The target is cytochrome c-550 PedF from Arcobacteraceae.

Target sequence: MKNLKKIALVVLATSTLAFGHGDVTPQAVETKGLEKVAADVIVNPFRDNEIAIEIGKSAYNTNCARCHGLGAVSGGVAPDLRALDPKDDDIDEYFVTKVMEGAVRNGNVYMPPFGEVLSSEAIWAIRSWVETLPTDDL

Starting nanobody: QVQLVESGGGLVRPGGSLRLSCAASGSTSSIFVMGWYRQAPGKQRELVARILRRGTTKYADSVKGRFTISRDNAKNAVYLQMNSLKPEDTAVYYCNARAIWRRLYEYWGQGTQVTVSS

Structure prediction before any mutation:
Amino acid sequence: MKNLKKIALVVLATSTLAFGHGDVTPQAVETKGLEKVAADVIVNPFRDNEIAIEIGKSAYNTNCARCHGLGAVSGGVAPDLRALDPKDDDIDEYFVTKVMEGAVRNGNVYMPPFGEVLSSEAIWAIRSWVETLPTDDL
Amino acid sequence: QVQLVESGGGLVRPGGSLRLSCAASGSTSSIFVMGWYRQAPGKQRELVARILRRGTTKYADSVKGRFTISRDNAKNAVYLQMNSLKPEDTAVYYCNARAIWRRLYEYWGQGTQVTVSS
């Protein structure tokens, strides 16, 4: 038991090196119950859709929460996604494009591209769930 | 913080052309849309054109086919080429930028006067 601190310290050090902006591995999301969405759709087709909101919560927690925060409350490593106004089609287009393409500059991955792993349905489900979140602290 | 500086306004005859420029400075990496709005005396400010970082454009119906918005992401600049100008295009033209980080931020330039008259 004398080496428990060393083992815990080594695990924590290696774990913190694995966490950071852009080191999330995209995870596929089941979207049964949602209509198919073409890849070129740029306005949220699932706004207020209860099935999309349920799927979106799970998809967000798996794919986004480590960087964008629990309940989409930003901890400072990534933007607060609740700030994306649902009444603005330009913001919808920005959202879907950013999630698909990620943020990669000079070989540095600030956000991985999700477009080859997340379907359009999953991406819009995430948006639909975030739109339901409280914004009082914004 | 982001500062926007417009240039290129002036007086032009009907049918003439002008090119507006807007340069963004400061914390520009989070800007995702830039655009032009205009305000004539006694009227509300209205959208003229806007362009996303990836180049997608939208125009007010009143300027489609006459105005072209473009963007230089390396210079953090947006341009409005205004052709076939009409007296009803007379207004102060404002550069606008929107950025997202912890919040949605919106920035405005000081405005540049465009006057179309004989």
């Amino acid at each position: 038991m004398k080496n428990l601190k060393k083992i815990a310290l080594v695990v924590l050090a290696t774990s913190t090196l694995a966490f950071g902006h852009g080191d999330v591995t995209p995870q596929a999301v089941e979207t049964k119950g949602l209509e198919k969405v073409a890849a070129d759709v740029i306005v949220n087709p699932f706004r207020d859709n209860e099935i999309a909101i349920e799927i979106g919560k799970s998809a967000y927690n798996t794919n986004c929460a480590r960087c964008h925060g629990l309940g989409a409350v930003s901890g400072g490593v990534a933007p607060d996604l609740r700030a994306l106004d649902p009444k603005d089609d330009d913001i919808d287009e920005y959202f879907v494009t950013k999630v698909m393409e990620g943020a990669v500059r000079n070989g540095n991955v600030y956000m991985p591209p999700f477009g080859e792993v997340l379907s359009s349905e999953a991406i819009w489900a995430i948006r639909s769930w975030v739109e339901t979140l409280p914004t009082d602290d914004l | 913080q982001v500062q926007l500086v417009e240039s290129g306004g002036g007086l032009v005859r009907p049918g003439g052309s002008l090119r507006l420029s807007c340069a963004a400075s400061g914390s520009t990496s989070s800007i995702f849309v830039m655009g032009w709005y205009r305000q004539a005396p006694g009227k509300q400010r209205e959208l003229v054109a806007r362009i996303l970082r990836r180049g997608t454009t939208k125009y007010a119906d009143s300027v489609k086919g006459r105005f072209t918005i473009s963007r230089d992401n390396a210079k953090n600049a947006v341009y409005l080429q205004m052709n076939s100008l009409k007296p009803e295009d007379t207004a102060v033209y404002y550069c606008n930028a929107r950025a997202i980080w912890r919040r949605l931020y919106e920035y405005w330039g000081q405005g540049t006067q465009v006057t179309v008259s004989s």

All structures and outcomes here come from computational predictions, assessed where the two proteins meet, and none has been measured.

Problem 1. In the nanobody's CDR2, Arg50 rests against the target's Asp90 and forms a salt bridge with it. What does the swap R50K do?

Solution. It is expected to reduce affinity, so the starting nanobody remains the working design. The variant cannot be placed reliably on the target. Since lysine keeps the positive charge, arginine's reach or its broad guanidinium group may be what matters.

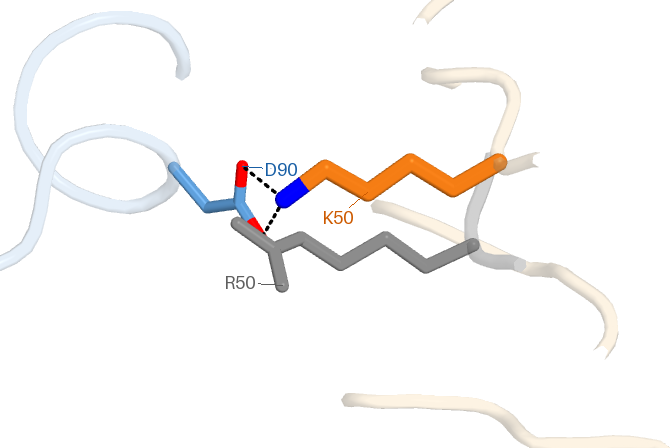
R50K is shown beside target Asp90, with the old side chain in gray, the new one in orange and the target in blue. Here and below, any dashes link polar atoms that lie close in one sampled model; some don't hold up in repeat predictions, and the text doesn't count them.

Problem 2. Ile100 in CDR3 sits against the target's Ala83, Leu84 and Tyr94. How does I100A fare?

Solution. The swap is predicted to be damaging and is dropped. No dependable binding arrangement emerges, but alanine is probably too small to cover this largely nonpolar patch.

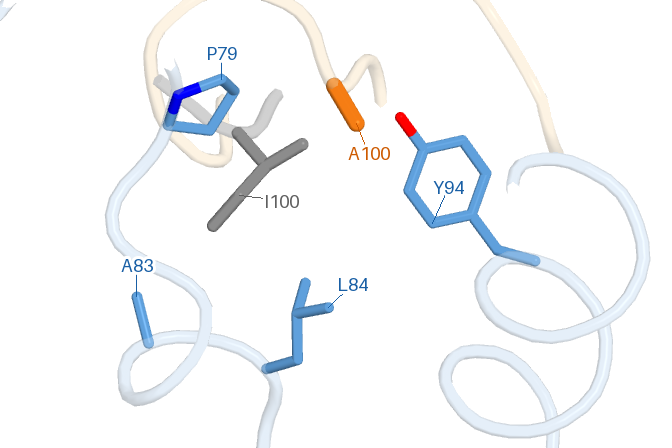
I100A is shown with target Pro79, Ala83, Leu84 and Tyr94.

Problem 3. Arg54 in CDR2 touches the target's Thr97 and hydrogen-bonds to it. What follows from R54M?

Solution. This swap is expected to enhance affinity and enters the working design. Met54 gives up the hydrogen bond but lies against both Tyr94 and Thr97 of the target. A flexible, nonpolar chain plausibly suits this helix face better than a charged one.

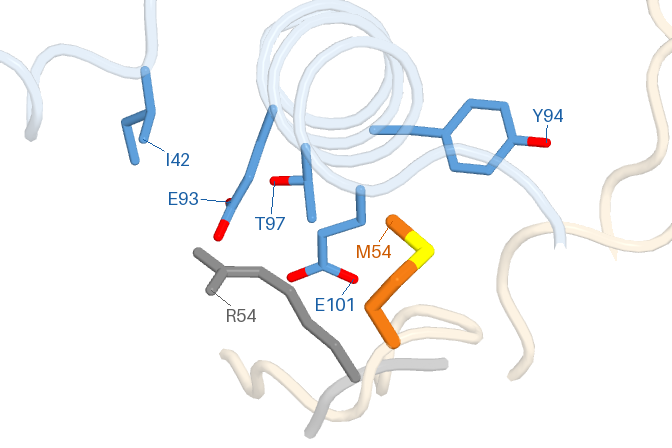
R54M is shown with target Ile42, Glu93, Tyr94, Thr97 and Glu101.

Problem 4. In the working design, Arg103 of CDR3 hydrogen-bonds to the backbone of Leu138, the target's last residue. What is the effect of R103N?

Solution. It is predicted to be severely damaging, and Arg103 stays. The variant's placement is too uncertain to reveal contacts. Asparagine can donate hydrogen bonds, but it may lack the length or charge to hold the end of the target chain.

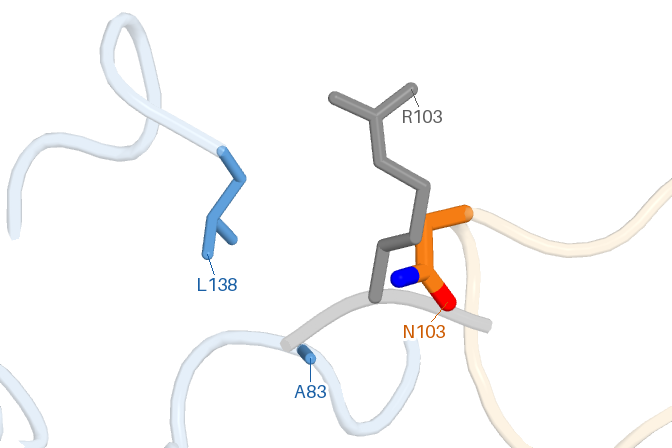
R103N appears with target Ala83 and Leu138.

Problem 5. Lys58 in CDR2 makes a salt bridge with the target's Asp90. What happens with K58D?

Solution. A large drop in affinity is expected, so the swap is set aside. There is no trustworthy model of the new contacts. The likely cause is charge reversal, which replaces attraction to the target's Asp90 with repulsion.

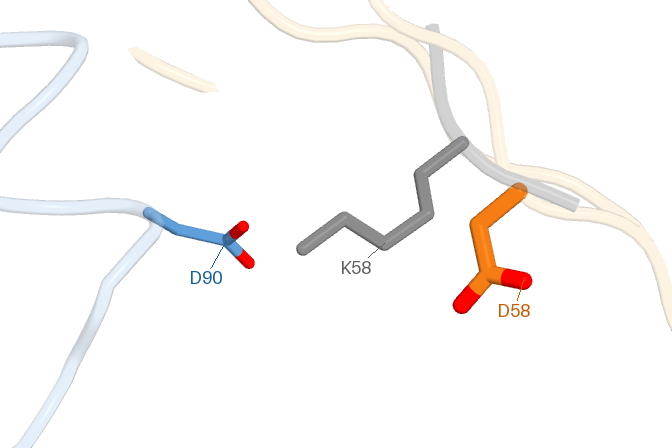
K58D is shown next to target Asp90.

Problem 6. Arg98 in CDR3 forms salt bridges with the target's Asp88 and Asp90. How does R98W compare?

Solution. The variant is expected to reduce affinity sharply and is discarded. How it would sit on the target is unresolved. Tryptophan cannot pair with carboxylates as arginine does, and its rigid ring may also crowd the site.

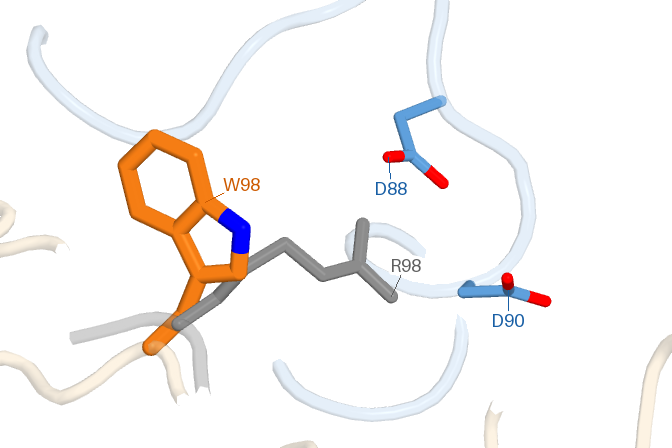
R98W is shown with target Asp88 and Asp90.

Problem 7. Leu52 in CDR2 leans on the target's Glu93. What does L52G do?

Solution. Glycine is predicted to be damaging here, so leucine remains. The variant has no reliable bound position. Removing the side chain presumably takes away packing against the target helix and may loosen the loop.

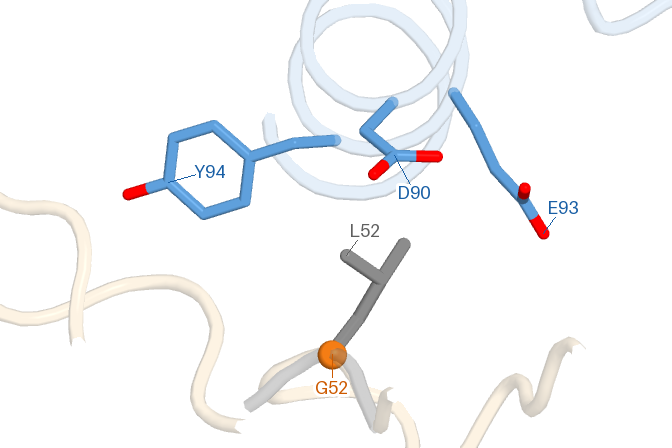
L52G, overlaid on the earlier design's pose, is shown with target Asp90, Glu93 and Tyr94.

Problem 8. With Met54 in the working design, the nanobody's Arg50 touches the target's Asp90 and forms salt bridges with Asp90 and Glu93. What does R50K do in this setting?

Solution. It is again expected to reduce affinity and is not kept. Lys50 retains the contacts with target Asp90 but loses the bridge to Glu93, and the nanobody's Trp101 leaves target Ala78. Arginine seems better able to span the neighbouring carboxylates.

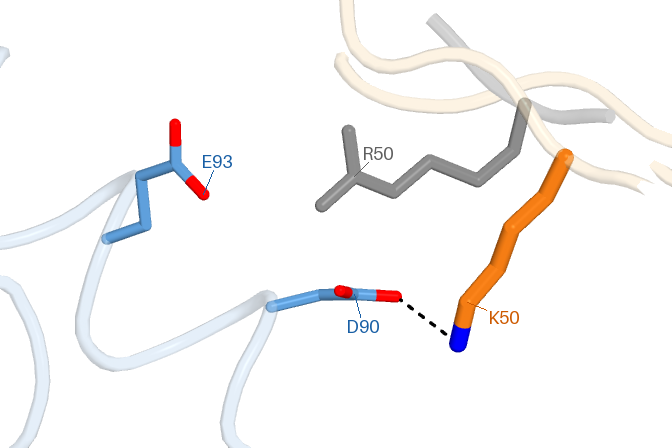
R50K is shown with target Asp90 and Glu93.

Problem 9. Phe32 in CDR1 lies against the target's Ile91 and Tyr94. How does F32V fare?

Solution. The swap is predicted to be advantageous and joins R54M in the working design. Val32 touches only Tyr94 of the target. Elsewhere in the nanobody, Arg98 gains packing against target Asp90, while Thr56 loses its hydrogen bond to target Glu93 and Lys58 its salt bridge to Asp90. A smaller side chain may let the surfaces settle together more comfortably, though these mixed changes do not clearly explain the gain.

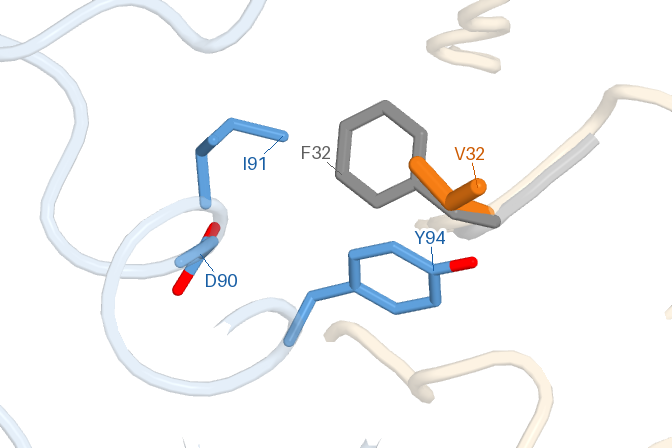
F32V appears with target Asp90, Ile91 and Tyr94.

Problem 10. Trp101 in CDR3 covers the target's Ala78 and Pro79, and its backbone hydrogen-bonds to that of target Asp80. What follows from W101G?

Solution. It is expected to enhance affinity and is carried forward. Gly101 only grazes the target's Ala83, but its CDR3 neighbours gain packing: Arg102 against target Leu138, and Leu104 against target Asp88. Removing the bulky ring and freeing the backbone may allow the rest of the loop to fit more closely.

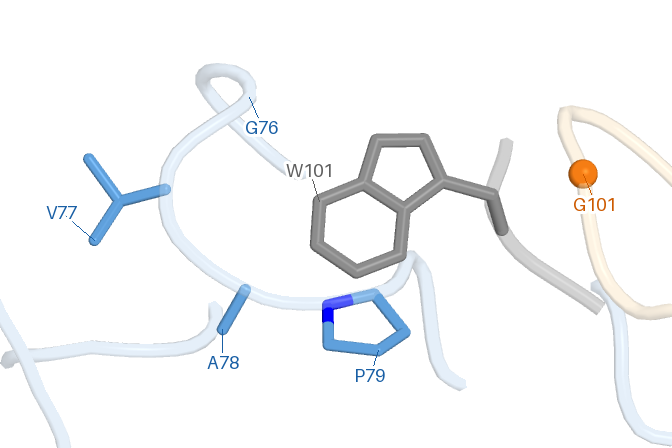
W101G is shown with target Gly76, Val77, Ala78 and Pro79.

Problem 11. Tyr105 in CDR3 has no lasting contact with the target. What is the effect of Y105E?

Solution. The swap is predicted to be tolerated, with essentially no change, and the working design keeps tyrosine. Glu105 makes no consistent contact either, which probably explains why a new negative charge matters so little here.

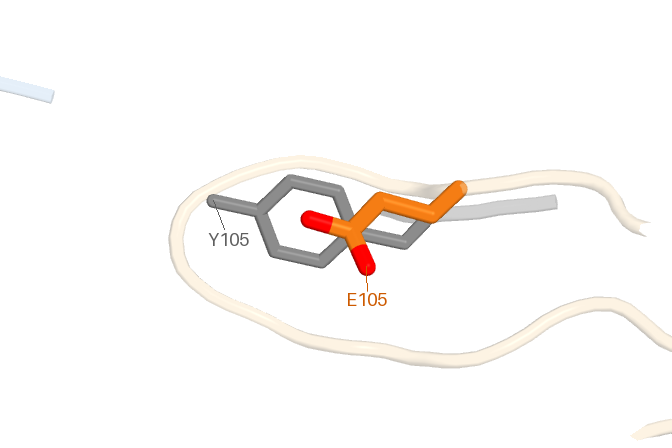
Y105E is shown with no target residue near enough to draw.

Problem 12. Arg102 in CDR3 hydrogen-bonds to the backbone of the target's Asp137 and rests on its Leu138. How does R102I compare?

Solution. Reduced affinity is expected, so Arg102 stays. Ile102 still touches target Leu138, but its side chain cannot donate a hydrogen bond. That lost link to the target backbone is the likely cost.

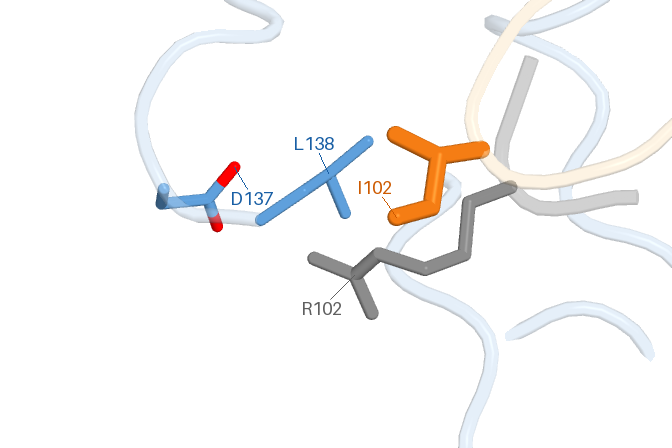
R102I is shown with target Asp137 and Leu138.

Problem 13. Val32 in CDR1 contacts the target's Tyr94. What does V32F do now that the working design carries Gly101?

Solution. Restoring phenylalanine is predicted to be strongly damaging, and valine is retained. Phe32 touches target Ile91 and Tyr94, and the nanobody's Thr56 regains its hydrogen bond to target Glu93. However, Met54, Arg102 and Leu104 lose their packing against the target's Lys98, Leu138 and Asp85, respectively. The ring may gain local contact at the price of holding the other loops away.

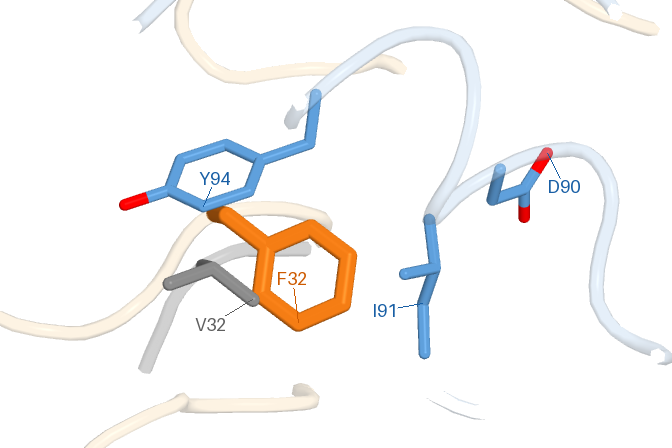
V32F appears with target Asp90, Ile91 and Tyr94.

Problem 14. Ile100 in CDR3 now sits against the target's Leu84 and Tyr94. What happens with I100H?

Solution. The swap is expected to reduce affinity greatly and is dropped. His100 touches the target's Pro79, Leu81, Leu84 and Tyr94, and hydrogen-bonds to Tyr94 and the Asp80 backbone. The nanobody shifts, bringing its Leu52 against target Asp90 and its Thr56 into a hydrogen bond with target Glu93. Meanwhile, its Arg50 loses the bridge to Glu93, and its Met54 leaves target Tyr94 and Lys98. Accommodating the polar ring appears to displace more valuable contacts than it creates.

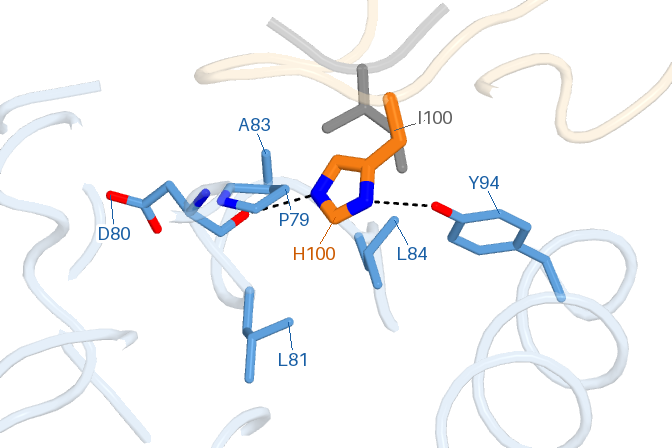
I100H is shown with target Pro79, Asp80, Leu81, Ala83, Leu84 and Tyr94.

Problem 15. Arg103 in CDR3 donates a hydrogen bond to the backbone of the target's Leu138. How does R103F fare?

Solution. It is predicted to be damaging, leaving the working design unchanged. Phe103 lies against target Leu138 without the hydrogen bond. Together with the asparagine variant, this suggests that the position needs both reach and a polar, preferably positive, tip.

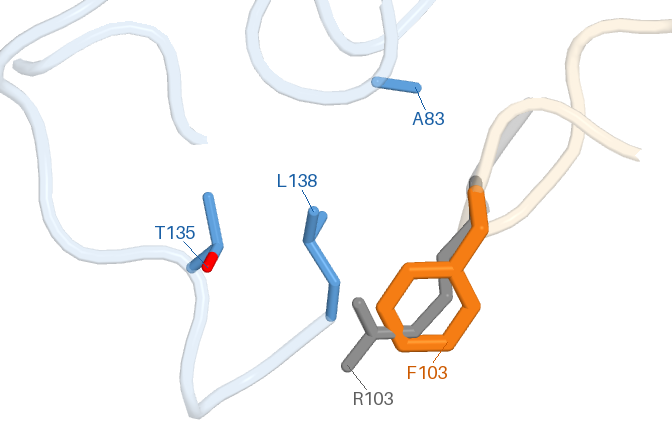
R103F is shown with target Ala83, Thr135 and Leu138.

Problem 16. Met54 in CDR2 lies along the target's Tyr94, Thr97 and Lys98. What follows from M54W?

Solution. Affinity is expected to fall steeply, so methionine stays. Trp54 touches the same target residues, and the contacts therefore do not explain the loss. Perhaps a rigid ring follows the helix surface less well than a flexible chain.

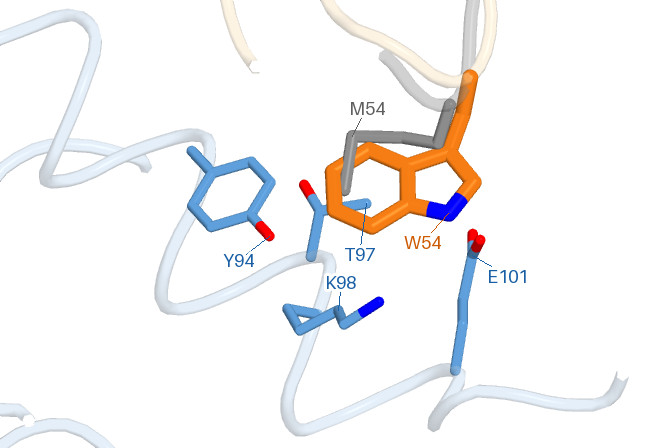
M54W appears with target Tyr94, Thr97, Lys98 and Glu101.

Problem 17. Val33 in CDR1 only brushes the target's Asp90 and Ile91. What does V33W do?

Solution. The swap is predicted to be highly damaging and is not adopted. No convincing bound arrangement is found. Light contact need not mean spare room, and tryptophan may obstruct the approach to the target helix.

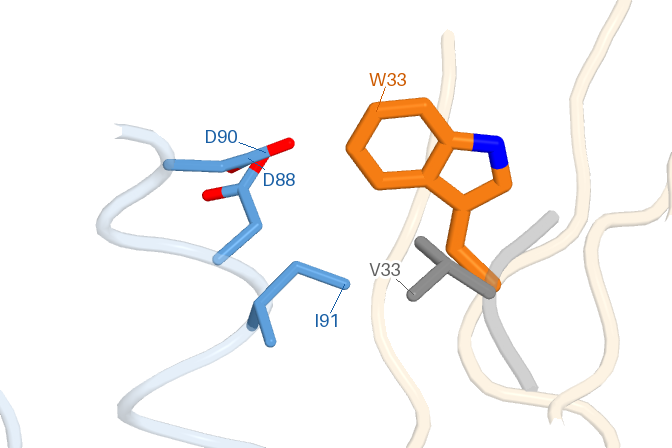
V33W is shown with target Asp88, Asp90 and Ile91.

The best design overall combines F32V, R54M and W101G. It is expected to have much higher affinity than the starting nanobody, and its interface is predicted with moderate confidence.

Final sequence: QVQLVESGGGLVRPGGSLRLSCAASGSTSSIVVMGWYRQAPGKQRELVARILRMGTTKYADSVKGRFTISRDNAKNAVYLQMNSLKPEDTAVYYCNARAIGRRLYEYWGQGTQVTVSS

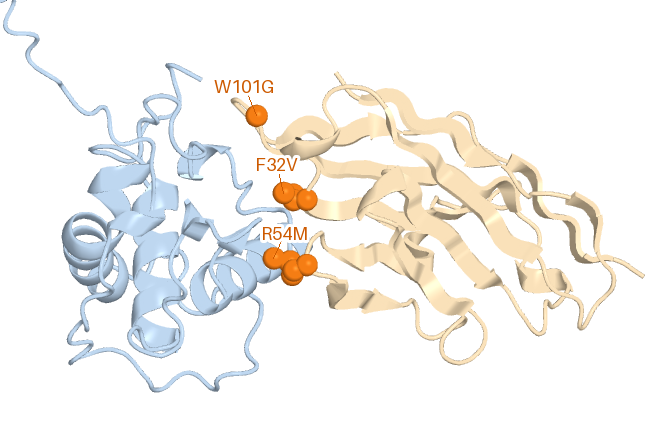
The whole final complex is shown with the target in pale blue, the nanobody in pale orange and the side chains that differ from the start as orange spheres.

The predictions favor a binder that meets the target's acidic Asp88, Asp90 and Glu93 with long, positive side chains. In the nanobody these are Arg50, Arg98 and Lys58, whose bridge to Asp90 is present again in the final model. They also favor arginine at binder positions 102 and 103, where it hydrogen-bonds to the backbone of the target's Asp137 and Leu138.

Around the target's Tyr94, the preference is for nonpolar side chains of moderate size, supplied by the binder's Val32, Leu52, Met54 and Ile100. The binder's Leu104 extends this packing to target Asp85, Asp88 and Ile91 and makes a backbone hydrogen bond with target Ala83. Glycine is favored over tryptophan at binder position 101, apparently because it lets CDR3 settle.

On the binder, the predictions argue against large aromatic rings at 32, 33, 54 and 98, a negative charge at 58, and the loss of the side chain at 52. They also disfavor alanine or histidine at 100, and giving up the interface arginines, even for lysine at 50.